Fitting a minibinder to an ERCC4 domain-containing protein

The site on this ERCC4 domain-containing protein from Pseudomonadota mixes exposed hydrophobic side chains with acidic and basic ones, spread over helices and loops. A binder must cover the greasy surface while giving partners to the polar groups it takes out of water. None of the binders described here has been made or assayed; their structures and binding effects are computed.

Target sequence: MPAPELQIRVDTRERGKLIKRLEQLEGVILTFVELEVGDYILPGGIVVEHKSATDLILSVVDESLWENVKKLGDTYDKVVYIVEGDPYTARFHQKALDIHRAMAHMTIAKDVSILPSPDADNSAMLIYLMGLAALERATREPPAS

Starting binder, 63 residues: QRFFEGFTKEDLKQLREAFDQYTADERAYLEAYYGGRDYRGPYAKSRRSERQFDELFERLANR

The binder meets the target with an N-terminal loop and two helices. The loop lies near the target's V61 and Q94, the first helix runs past the target's L58 toward its R15 and K17, and the second helix faces the target's R91 and F92. Each round mutates the parent sequence, meaning the best design so far, and is compared with it.

In round 1, predicted affinity after E5->A is reduced. The loop glutamate only grazes the target's K95, and the variant has no reliable modelled pose. Alanine may give up a loose attraction between opposite charges, though so faint a contact explains little.

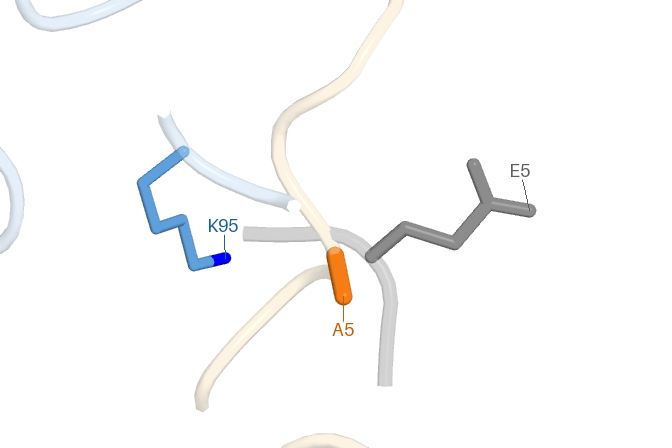
E5->A beside the target's K95, with the old side chain gray, the new one orange and target residues blue. In every panel, a dashed line is a polar contact in that particular model; the text counts only contacts that most of the models share.

In round 2, grafting F3->L + F19->V onto the parent loosens its predicted grip. Loop residue F3 rests against the target's E63, while F19, in the first helix, covers the target's T54, D55 and L58. Both replacements offer less hydrophobic surface, but the variant cannot be placed with confidence and neither can be singled out.

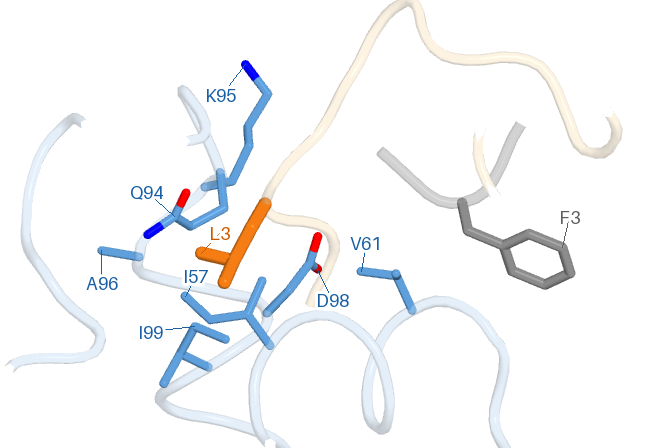
F3->L laid onto the parent's pose, near target residues including I57, V61 and Q94.

With R16->K in place, the binder of round 3 is predicted to underperform the parent. From the first helix, R16 forms salt bridges with the target's D55 and D62, hydrogen bonds to its S59 and lies against its L58. Lysine keeps the charge, yet the pose becomes uncertain. Its single ammonium group probably cannot serve as many partners as arginine's broad guanidinium.

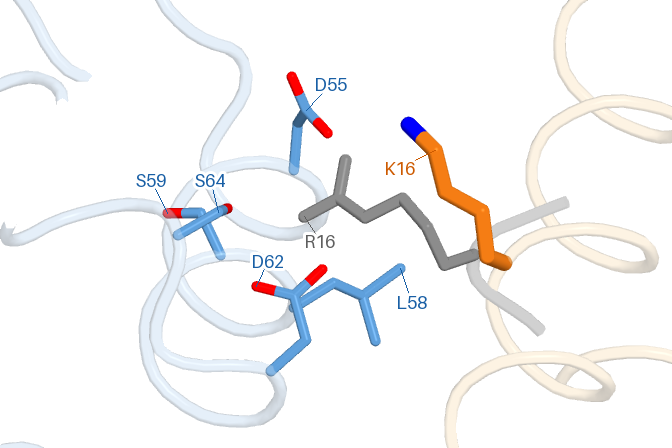
R16->K among the target's D55, L58, S59, D62 and S64.

With F53->L in round 4, the modelled binder engages the target better than the parent does. In the second helix, phenylalanine touches the target's T54, L58 and F92, whereas leucine touches only F92. However, the binder's L15 now reaches the target's L58, and its E50 meets the target's R91. The smaller side chain may let its neighbours settle closer. F53->L joins the parent sequence.

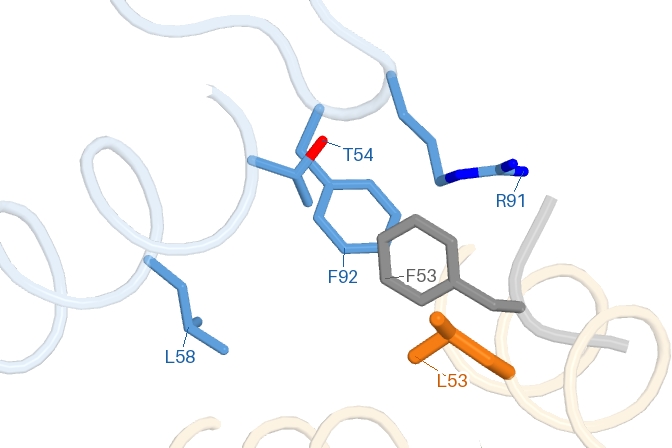
F53->L with the target's T54, L58, R91 and F92.

Round 5 introduces L30->F + Y34->H, which greatly weakens predicted affinity. Both lie in the first helix, where L30 brushes the target's G16 and Y34 spreads over its G16, K17 and K20. No dependable pose emerges. Added bulk at 30 or a smaller, more polar ring at 34 could be responsible.

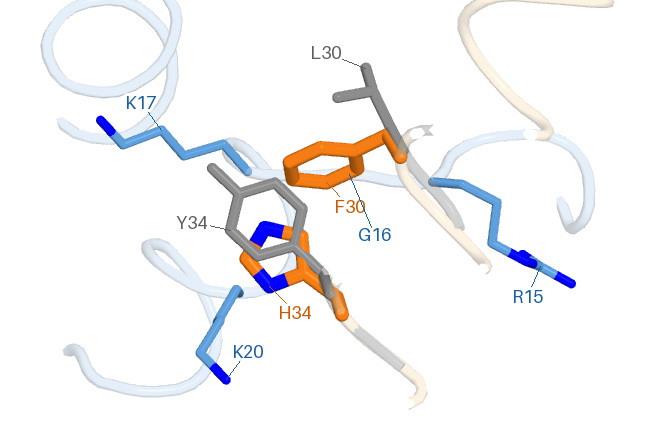
L30->F + Y34->H laid onto the parent's pose, beside the target's R15, G16, K17 and K20.

With F3->M in round 6, computed binding falls. In the current parent, F3 leans on the target's H93 and Q94; with methionine, the binder's placement is unresolved. A flat, rigid ring may suit this surface better than an aliphatic chain, which would also fit the round with leucine here.

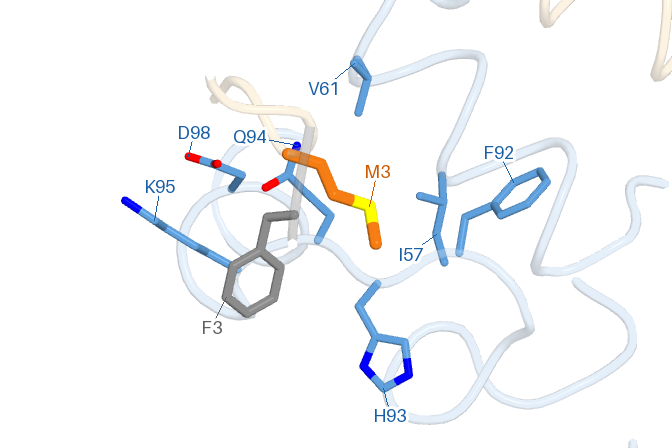
F3->M laid onto the parent's pose, near target residues including H93 and Q94.

In round 7, the affinity expected after F4->V + Y34->W is sharply reduced. The binder's F4 sits on the target's V61 and F92, and Y34 on the target's G16, K17 and K20. Valine may be too short for the first patch, or tryptophan too large for the second. Without a trustworthy pose or separate mutations, the cause stays open.

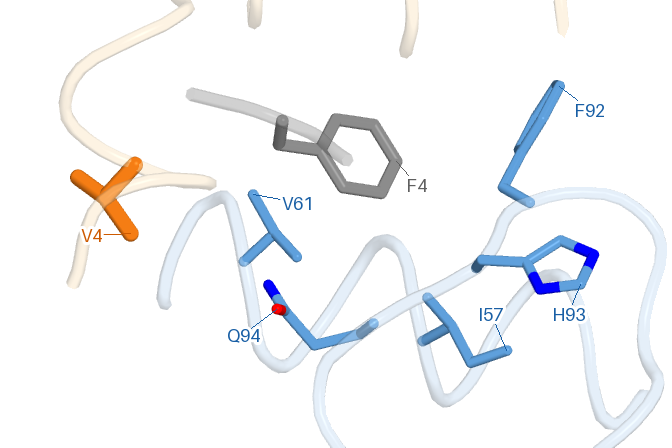
F4->V laid onto the parent's pose, near the target's I57, V61, F92, H93 and Q94.

Adding E31->I + Y34->F in round 8 loosens the modelled grip considerably, again leaving no clear pose. Isoleucine cannot make the salt bridge that E31, in the first helix, forms with the target's R15. Phenylalanine keeps the ring of Y34 but lacks its hydroxyl. Together they make a polar face greasier, which may suit the target's nearby arginine and lysines poorly.

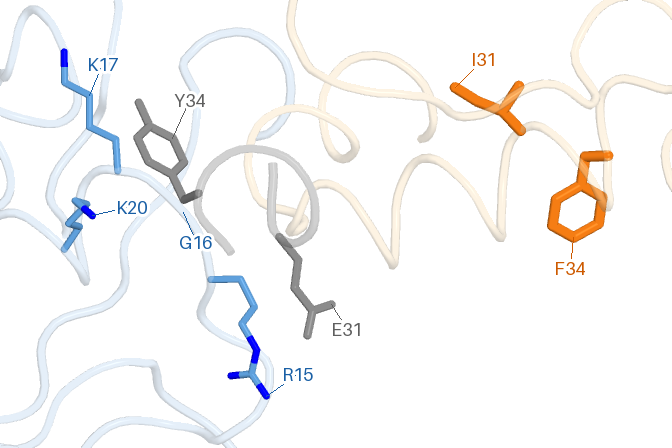
E31->I + Y34->F laid onto the parent's pose, with the target's R15, G16, K17 and K20.

With F4->L + E50->D, the binder of round 9 is predicted to outbind the parent. L4 keeps the contacts with the target's V61 and F92 and adds a backbone-to-backbone hydrogen bond with its H93. In the second helix, D50 keeps the salt bridge to the target's R91 and adds a hydrogen bond to it involving the backbone. The binder's Q1 also bonds to H93 and its L53 reaches R91, while its Y34 leaves the target's K20. Shorter side chains seem to allow a closer approach, though this round cannot divide the credit. Both mutations are carried forward.

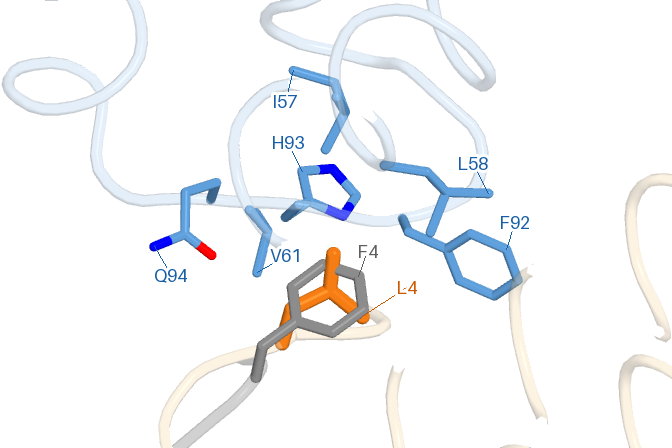
F4->L near the target's I57, L58, V61, F92, H93 and Q94.

With F19->H + D50->E in round 10, the computed engagement is far worse than the parent's. Histidine puts a polar ring where F19 covers the target's T54, D55 and L58, and glutamate lengthens the acid paired with the target's R91. Either could disturb the fit, and the model settles on no firm pose.

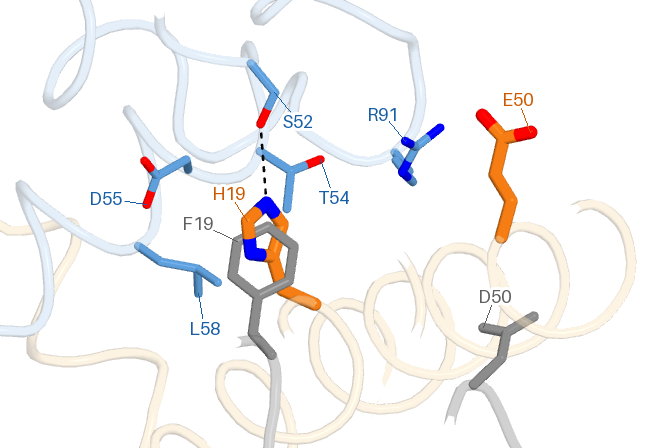
F19->H + D50->E with the target's S52, T54, D55, L58 and R91.

Round 11 brings R2->E + F19->Y, which weakens predicted affinity. Y19 retains the phenylalanine's contacts and gains a hydrogen bond to the target's S52, and the binder's Y34 regains the target's K20. In the loop, R2 lies close to the like-charged R91 of the target, but it also rests on the target's F92 and pairs backbones with H93. E2 merely skims H93. Losing that anchorage may outweigh relief of the repulsion, although a cost of burying the tyrosine hydroxyl cannot be excluded.

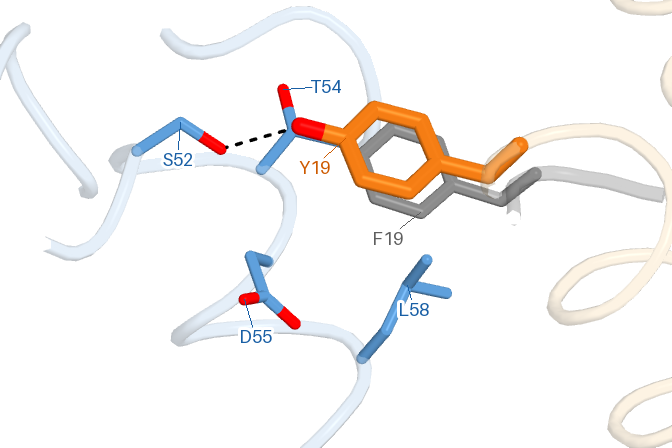
F19->Y beside the target's S52, T54, D55 and L58.

With L30->D + G35->N in round 12, predicted binding rises markedly. Neither position makes a lasting target contact in the parent. D30 now sits against the target's G16 and hydrogen bonds to the backbone of its K17, while N35 bonds to the target's R15 backbone and to its K20. The binder's R27 also gains a salt bridge with the target's E14. Short polar side chains appear well matched to this exposed backbone, and the pair enters the parent sequence together.

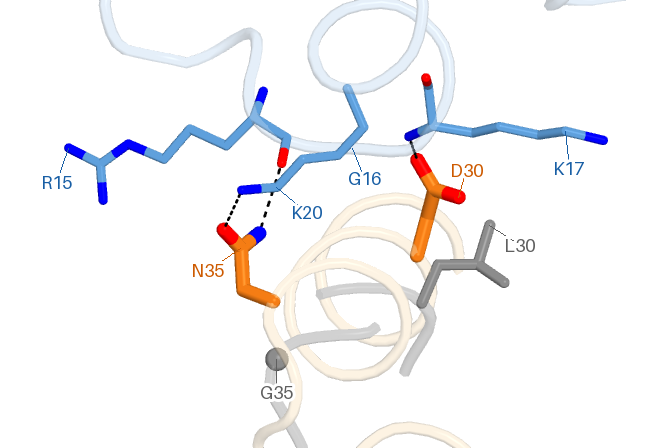
L30->D + G35->N with the target's R15, G16, K17 and K20.

In round 13, modelled affinity after D50->E is greatly reduced. Glutamate still forms the salt bridge with the target's R91, but the binder's L53 loses contact with that arginine and its Q1 parts from the target's H93. Since the charge is the same, the extra methylene is the likely problem, perhaps holding the surfaces apart. This mutation may also account for much of the loss in round 10.

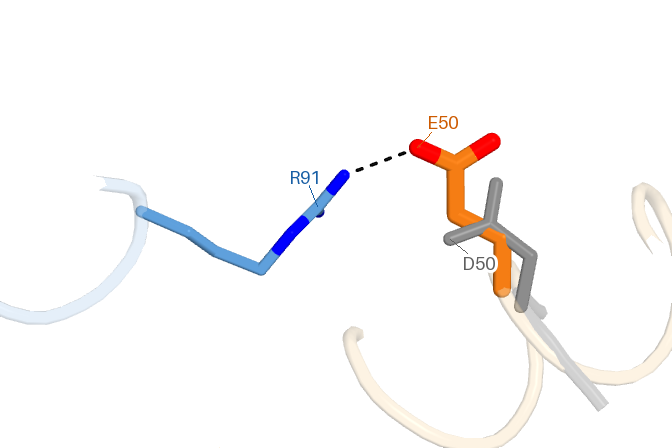
D50->E beside the target's R91.

Placing E31->K on the parent in round 14 leaves its predicted grip about the same. Lysine still lies against the target's R15, although the salt bridge disappears, as does the contact of the binder's Q1 with the target's H93. An exposed ion pair may be worth little when water solvates both partners well. The parent keeps E31.

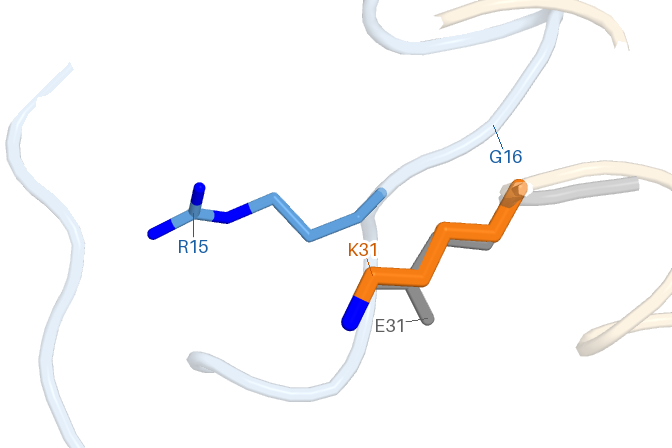
E31->K beside the target's R15 and G16.

With E5->F + L15->F, the binder of round 15 is expected to fall short of the parent. F5 trades a salt bridge with the target's K95 for simple packing, and F15, in the first helix, touches the same target residues as leucine, L58 and F92. The binder gains contacts from F3 to the target's Q94 and from R16 to its S64, but L53 loses the target's R91. A cost at position 5 would agree with round 1, though crowding at 15 is also possible.

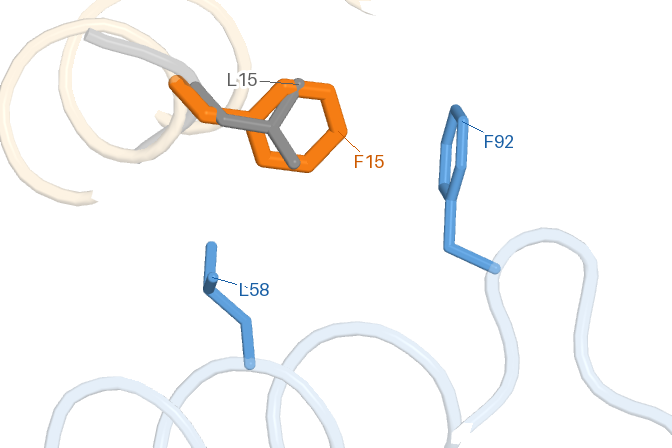
L15->F against the target's L58 and F92.

With L4->P + R27->K in round 16, the target is predicted to be engaged much less well. K27, in the first helix, preserves the salt bridge to the target's E14. P4 holds no stable contact, giving up the target's V61, F92 and H93. The binder's Q1 and R2 lose contacts too, although F3 moves onto V61. Proline lacks an amide hydrogen and constrains the backbone, making it the likelier cause, but it is not tested alone.

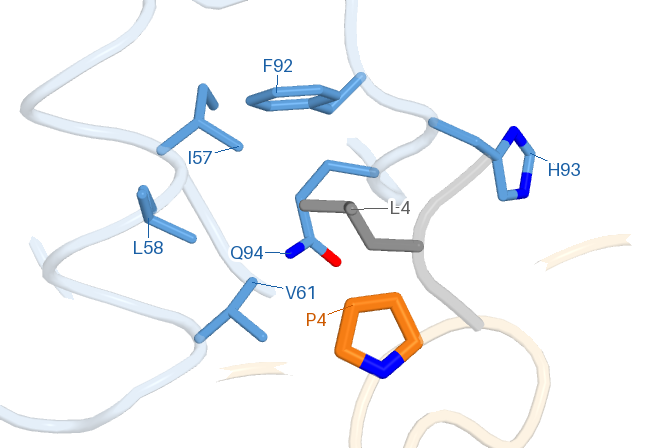
L4->P near the target's I57, L58, V61, F92, H93 and Q94.

Round 17 makes Y22->W, which leaves computed affinity essentially as it is. Either ring, projecting from the first helix, only just reaches the target's R91. The position seems too peripheral for extra aromatic surface to matter, and the parent retains tyrosine.

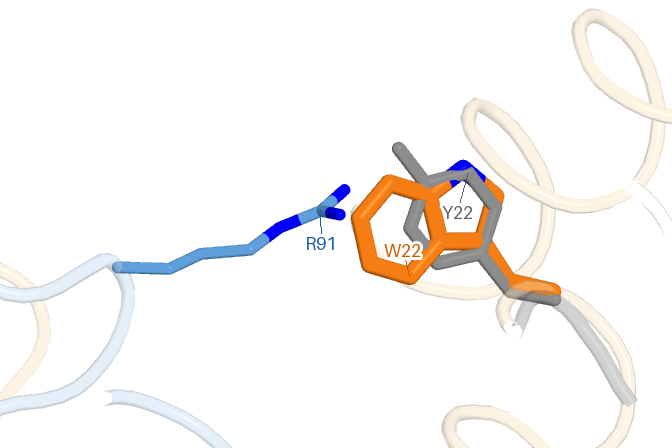
Y22->W near the target's R91.

With L4->F in round 18, predicted binding falls. Phenylalanine touches the target's I57 as well as V61 and F92, but the backbone hydrogen bond to the target's H93 is lost, along with the contact from the binder's Q1 to that histidine. The larger ring apparently keeps the loop from pairing closely. This reversal supports a contribution from leucine in round 9.

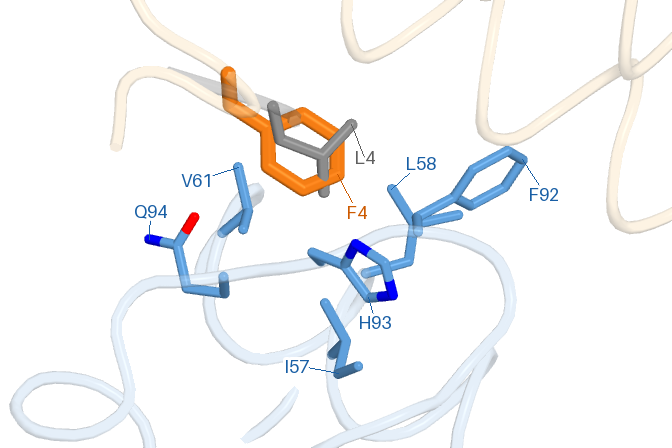
L4->F near the target's I57, L58, V61, F92, H93 and Q94.

In round 19, predicted affinity after R27->W + F57->H is steeply reduced. W27 lies against the target's R13 and E14 but cannot replace the salt bridge to E14. In the second helix, H57 still touches the target's F92, with a smaller and more polar ring, while the binder's R2 loses that contact. The missing ion pair and poorer hydrophobic cover are both plausible causes.

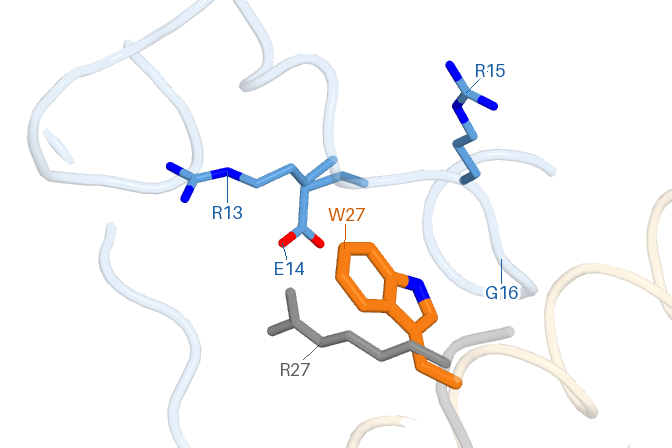
R27->W beside the target's R13, E14, R15 and G16.

The best design overall is the one from round 12, carrying F4->L + L30->D + G35->N + E50->D + F53->L. It is predicted to bind far better than the starting binder, and its interface is modelled with confidence.

Final binder: QRFLEGFTKEDLKQLREAFDQYTADERAYDEAYYNGRDYRGPYAKSRRSDRQLDELFERLANR

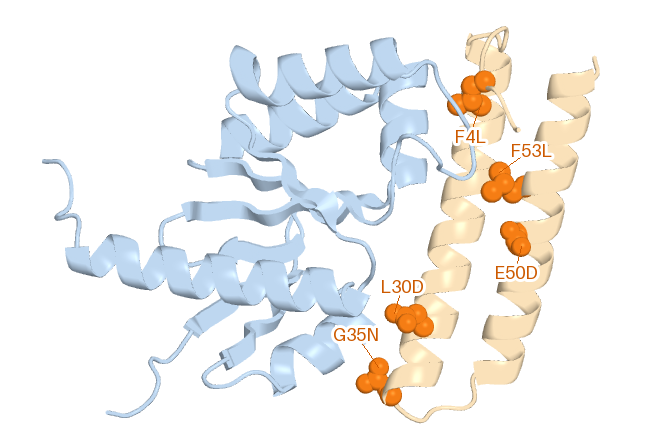
The whole final complex, with the target pale blue, the binder pale orange and side chains that differ from the start as orange spheres.

The predictions favor a hydrophobic centre of well-fitted side chains. The binder's L4, L12, L15, F19, L53 and F57 cover the target's L58, V61 and F92, with leucine preferred to phenylalanine at 4 and 53. In the loop, they favor phenylalanine at 3, glutamate at 5 near the target's K95, and backbone pairing from positions 2 and 4 to the target's H93.

Around that centre, the models favor polar groups of the right shape and reach: arginine at binder position 16 for the target's D55 and D62, and aspartate at 50, alongside D54, for the target's R91. The binder's D30 and N35, supported only as a pair, supply hydrogen bonds to the target's stretch from R15 to K20, with R27 pairing with the target's E14. Y34 is prudent to keep, although it is only ever changed alongside another residue. Binder positions 22 and 31 tolerate tryptophan and lysine, respectively.

The predictions argue against treating like charges as interchangeable at binder positions 16 and 50, and against residues that disrupt the loop's backbone pairing, even when they touch more of the target.